# Designing a minibinder for a COQ10 START domain protein

The target is the coenzyme Q-binding protein COQ10 START domain-containing protein from a Gemmatimonadota bacterium.

Target sequence: MTVHTLNRKQLVPGKISDVFRFFENPLNLERITPPWLSFRVVSSTDTTVQLGTRISYRLHWKHFPLNWDSRISAYQKDIGFTDEMTHGPYRSWYHRHLFRSVEGSIEMTDTVHYSLPLGPIGNLVNSLIIRQQLESIFDYRKQAIEEIFGISDT

Starting binder: DKEKLKEMKQKAKDFVEVQKELLKEFIEAVKKGDKKKAKKIFSNMIQVFIIFLFEFANYLRELQ

Predicted starting complex, target first:
Amino acid sequence: MTVHTLNRKQLVPGKISDVFRFFENPLNLERITPPWLSFRVVSSTDTTVQLGTRISYRLHWKHFPLNWDSRISAYQKDIGFTDEMTHGPYRSWYHRHLFRSVEGSIEMTDTVHYSLPLGPIGNLVNSLIIRQQLESIFDYRKQAIEEIFGISDT
Amino acid sequence: DKEKLKEMKQKAKDFVEVQKELLKEFIEAVKKGDKKKAKKIFSNMIQVFIIFLFEFANYLRELQ
Repeated sequence: MTVHTLNRKQLVPGKISDVFRFFENPLNLERITPPWLSFRVVSSTDTTVQLGTRISYRLHWKHFPLNWDSRISAYQKDIGFTDEMTHGPYRSWYHRHLFRSVEGSIEMTDTVHYSLPLGPIGNLVNSLIIRQQLESIFDYRKQAIEEIFGISDT
Repeated sequence: DKEKLKEMKQKAKDFVEVQKELLKEFIEAVKKGDKKKAKKIFSNMIQVFIIFLFEFANYLRELQ
């Protein structure tokens, strides 16, 4: 089973508590997810995430509807949290969000570890299709976050 | 599981519906001679097929 890794970093201006508060509200994910996914939060067991929160999403892949269920498996206020897929199209999905203060800005780090079904076929699909789509999603996310918080000088 | 089978049946219906719409668009693009659009639609059909196979593979894995 091949585990793929995507790592993204972004600096934003502001206070860590304000930035973290944005991300711990599952509904705000709708604001930073590309419109072509027609993404929405269907339900959440908590209004703000905490250890053990379960969240269900609806999204579309080339108009094919998908359900995605997640659980928050790690949480530390103003430091980070981890979102693990419990139901969805991947074999595994682990997404760690980390936040720290850096010289008047907040450094956000997204680390995704994922694996795909179908073994070697999944690996080929990752290299040709999935990785590129994930990069596009995170590119959109970066721009949306910049529109919300601004661009850091550093 | 009875609930998992019901969910998988719905996914199969959604897959068929999406592929029917994409095929219709593909045929229209071919009739118009729009090769670029036809290739894009065909790529989308392949991607939908692959994602459906992922869902089916996960379903089979969960039938322990």

All structures and effects on binding described here come from a computer model, not from measurements.

## Near target H87 and K62

The first mutant, K11N in binder helix 1, is predicted to boost binding. The lysine only grazes target F64 and H87, and the shorter, neutral asparagine grazes F64 alone. No new contact explains the gain, but this mutant becomes the current lead.

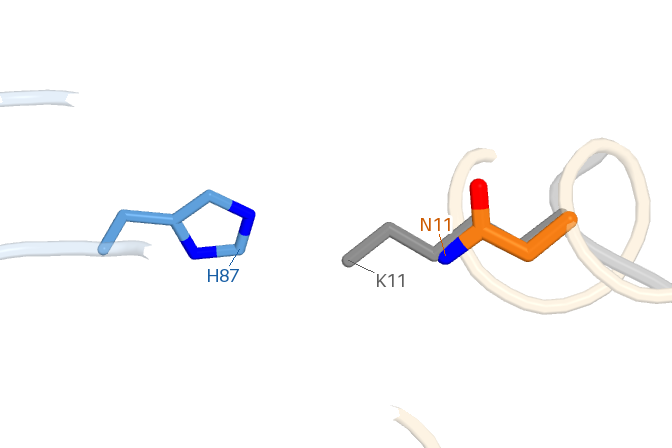
Binder K11N near target H87, with the old side chain gray, the new one orange and the target blue. In every panel, a dashed line is a polar contact in that particular model; a bond that most other predictions lack is treated as absent in the text.

N44D, in helix 2, is disfavored by the calculation. Both side chains rest against target K62, and the aspartate adds a salt bridge to it, while binder V48 also meets K62. These contacts do not explain the setback, though exposed charge pairs often gain little over interacting with water. N44 stays.

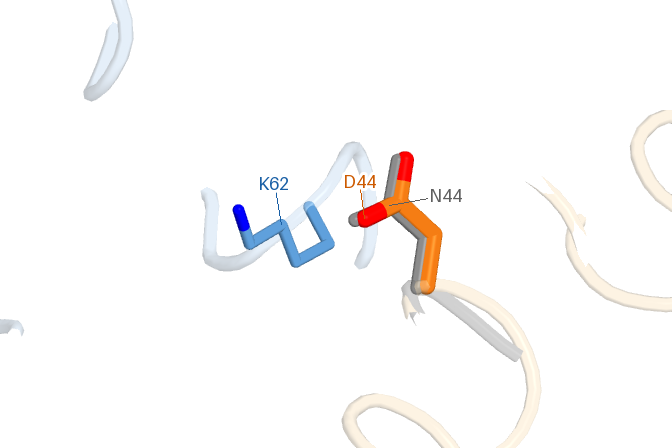
Binder N44D beside target K62.

## Along helix 2

Combining N44W, I51V and N58I is predicted to diminish binding sharply. The tryptophan reaches target W61 as well as K62, and the valine keeps the isoleucine's partners, target W61, F64 and L66. I58 leans on target P117 but cannot make the asparagine's hydrogen bonds to the backbone of target G88, P89 and Y90. Binder R61 also stops packing against target R91. The lost hydrogen bonds are a plausible cause, although no mutation is isolated.

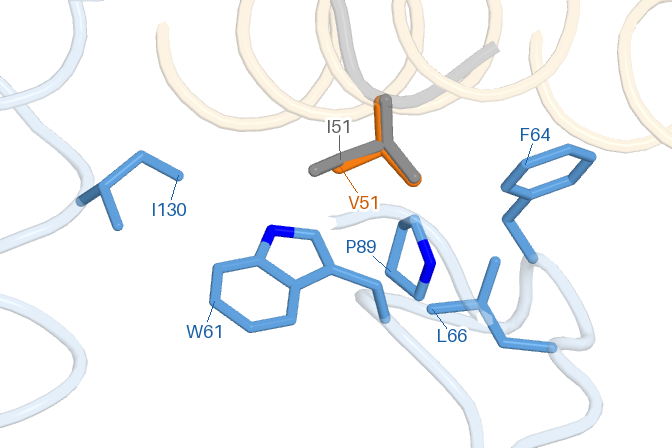
Binder I51V among target W61, F64, L66, P89 and I130.

The calculation strongly disfavors I51H with A57M and R61I. In the current lead, I51 occupies the hydrophobic patch of target W61, F64 and L66, A57 touches target L118, and R61 lies against the like-charged target R91. The mutant cannot be placed reliably on the target, so there are no new contacts to compare.

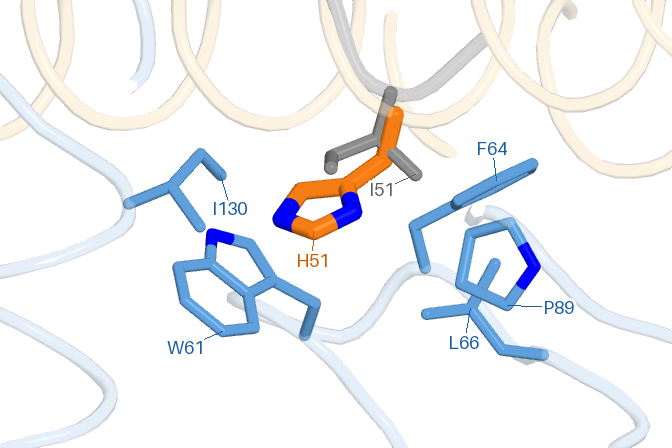
Binder I51H with target W61, F64, L66, P89 and I130.

N44M alone causes a large drop in predicted binding. It replaces the small polar group beside target K62 with a longer, nonpolar one, which may suit this charged neighbor poorly. The modelled complex is too uncertain to confirm that.

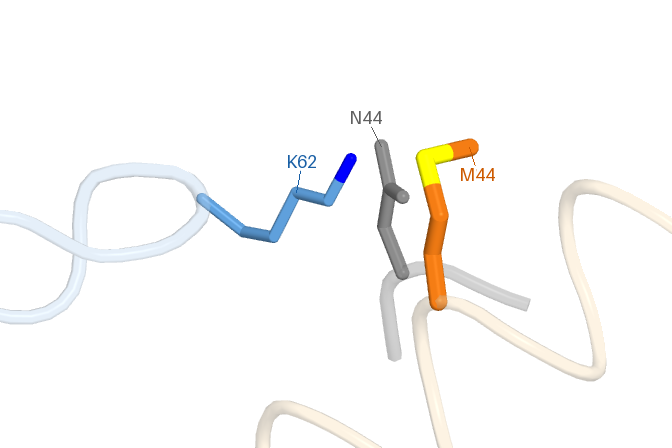
Binder N44M near target K62.

F52W leaves predicted binding about the same. Either ring sits against target F64, so the larger one finds no additional partner. Elsewhere, binder E7 loses its hydrogen bond to target H87. The current lead keeps F52.

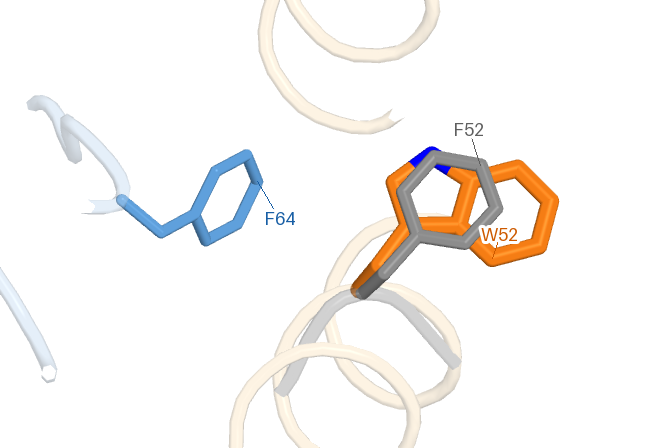
Binder F52W next to target F64.

F15L, F54V and N58I together are heavily disfavored. Originally, F15 touches target F64, F54 covers target L116, P117, L118, G122 and V125, and N58 bonds to the target's G88–Y90 backbone. The mutant has no dependable placement. Shrinking two hydrophobic side chains and removing a polar anchor could each contribute.

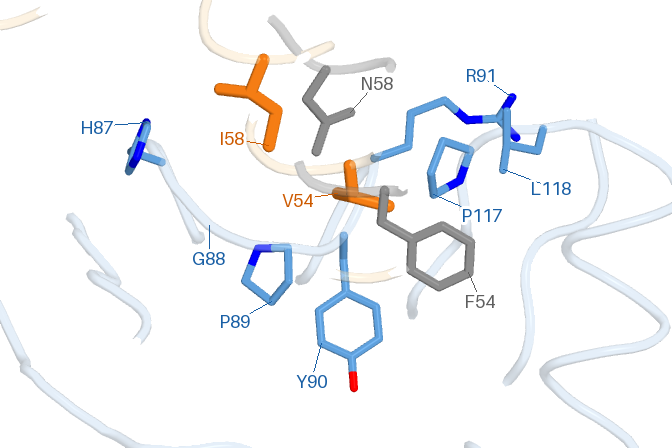
Binder F54V and N58I with target H87 through R91, P117 and L118.

N44D with F54M and E55L is favored by the calculation. D44 again forms a salt bridge with target K62. The flexible M54 retains target P117 and L118, trading L116, G122 and V125 for P89 and Y90. Where E55 touched target L66, L55 also reaches F64 and P89, replacing a charge on a greasy surface with a hydrophobic side chain.

Nearby, binder E7, Q47 and V48 gain packing against target H87, Q133 and K62, respectively, while F52 and A57 loosen from target F64 and L118. Since N44D alone is disfavored, the benefit probably comes from position 54, 55 or both. All three mutations enter the current lead.

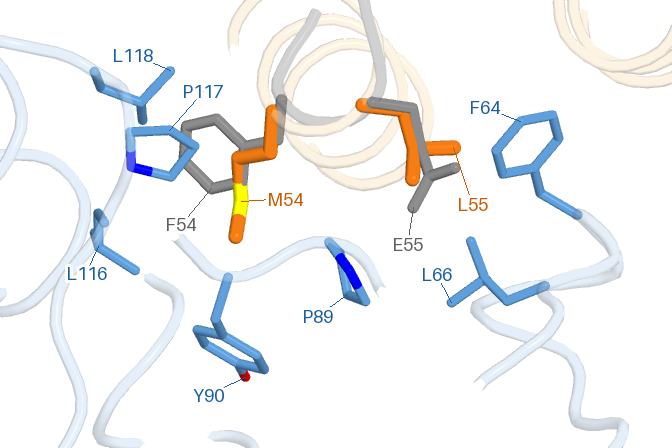
Binder F54M and E55L amid target F64, L66, P89, Y90 and L116 through L118.

## Around the target's W61–L66 segment

Q47Y, in helix 2, is predicted to diminish binding. Like glutamine, tyrosine hydrogen-bonds to target W61 and touches I129 and Q133. It adds packing on target W61 and I130 but leaves K62. Binder I51 loses its packing on target W61, as does E7 on target H87. The ring may crowd its neighbors, and Q47 is retained.

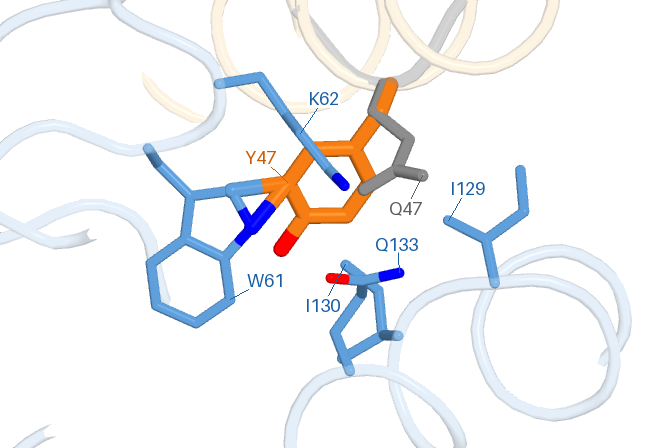
Binder Q47Y with target W61, K62, I129, I130 and Q133.

The calculation favors L22H in helix 1. The leucine has no persistent contact with the target, whereas histidine lies against target K62 and hydrogen-bonds to its backbone. This new polar attachment likely explains the gain, and H22 joins the current lead.

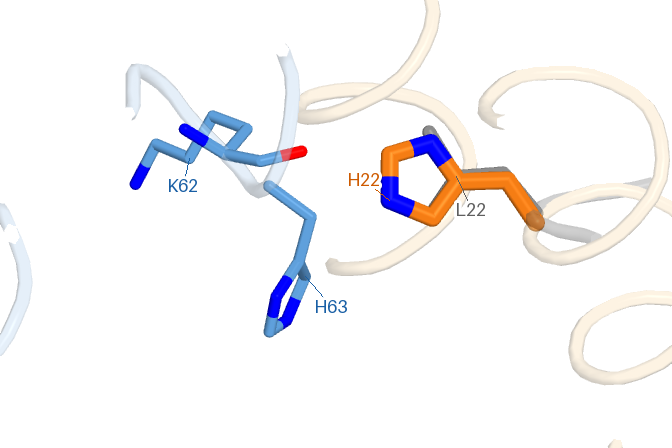
Binder L22H beside target K62 and H63.

I51S, in helix 2, makes little difference to predicted binding. Of the isoleucine's partners, target W61, F64 and L66, the small serine keeps only F64. Binder F52 regains its packing on target F64, perhaps compensating. I51 stays, but its bulk appears dispensable here.

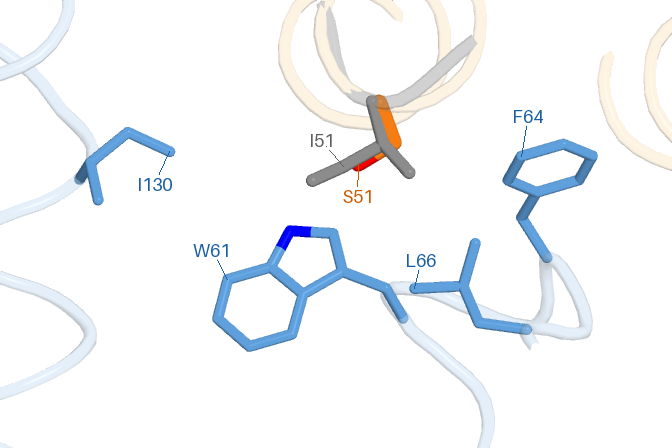
Binder I51S facing target W61, F64, L66 and I130.

## Helix 1 and its neighbors

E7K, V18F and Q47K together are predicted to diminish binding greatly. K7 gives up the hydrogen bond to target H87 and merely brushes it and D69. F18 adds target K62 to the valine's partners, H63 and F64. K47 still touches target W61 and I129, but loses the hydrogen bond to W61 and brings a positive charge near K62. Binder H22 also loses its hold on target K62. Repulsion from K47 or crowding by F18 could be responsible.

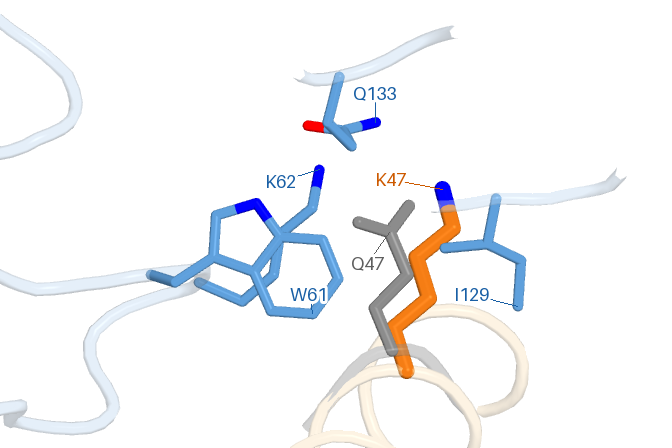
Binder Q47K among target W61, K62, I129 and Q133.

F52L, in helix 2, is neither favored nor disfavored. Both residues only skim target F64, consistent with a peripheral position that also tolerates tryptophan. F52 remains.

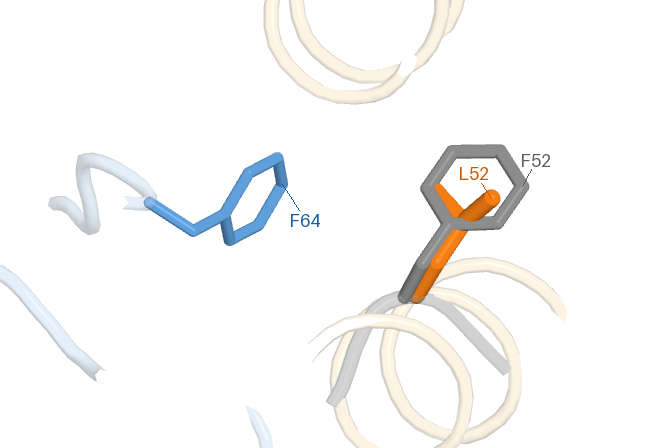
Binder F52L near target F64.

Predicted binding is essentially unchanged by F15Y. Either ring makes only glancing contact with target F64, and the added hydroxyl finds no target partner. The mutation is not kept.

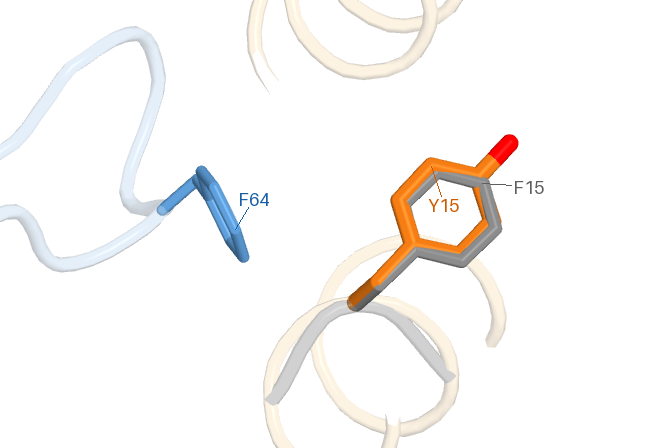
Binder F15Y near target F64.

The calculation is indifferent to K4L. Neither lysine nor leucine contacts the target consistently from this spot near the binder's N-terminus, and K4 stays.

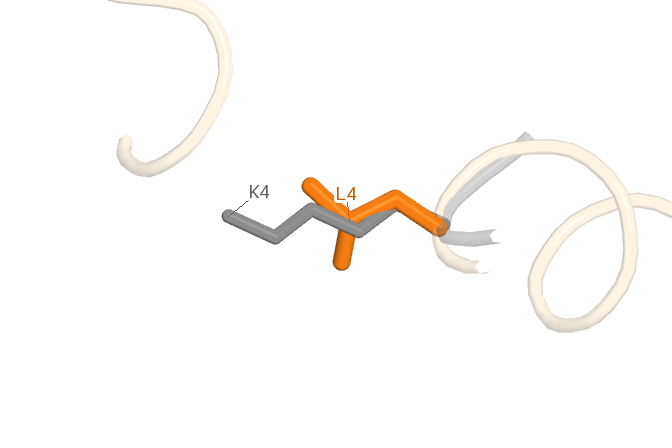
Binder K4L, with no target residue close enough to draw.

E7K alone has no clear effect on predicted binding. The glutamate's hydrogen bond to target H87 disappears, and lysine makes no lasting contact. That bond therefore seems expendable, which points to V18F, Q47K or their combination in the earlier triple mutant. E7 is retained.

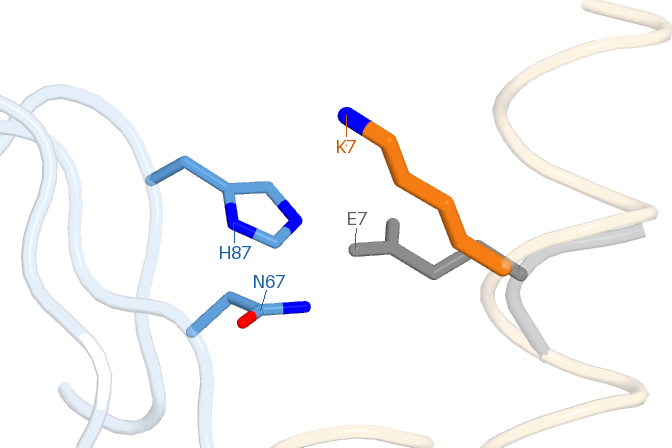
Binder E7K with target N67 and H87.

## The interface as a whole

The best design carries K11N, L22H, N44D, F54M and E55L. The calculation favors it strongly over the start and models its interface with confidence.

Final binder: DKEKLKEMKQNAKDFVEVQKEHLKEFIEAVKKGDKKKAKKIFSDMIQVFIIFLMLFANYLRELQ

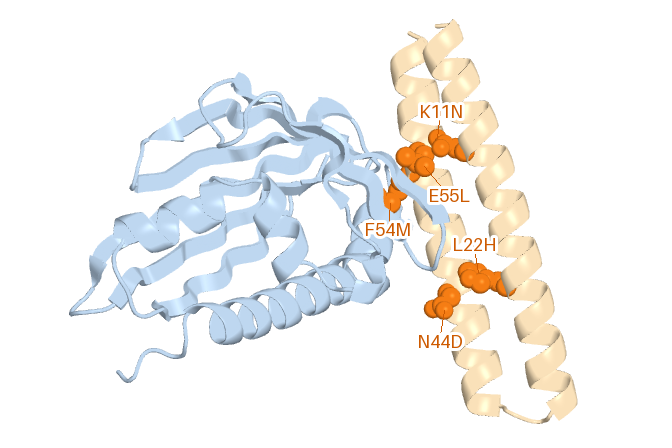
The final complex, with the target pale blue, the binder pale orange and the mutated side chains as orange spheres.

The predictions favor a hydrophobic center with polar attachments around it. Binder V18, V48, I51 and L55, along with D14, surround target F64, while I50 meets target V125 and I129. Methionine at 54 and leucine at 55, tested only together, suit the surface running from target L66 through P89 and Y90 to L118.

Among the binder's polar residues, the model favors H22 at the target K62 backbone and Q47 at target W61. N58, bonded to the target's G88–Y90 backbone, is worth keeping, although its replacement is never tested alone. Position 44 appears to suit a small polar residue, but the salt bridge from D44 brings no benefit by itself.

Binder positions 4, 7, 15 and 52 tolerate the single mutations tried, and 51 accepts serine. The predictions argue against methionine at 44 and tyrosine at 47 and, less directly, against placing a positive charge or extra bulk beside target K62.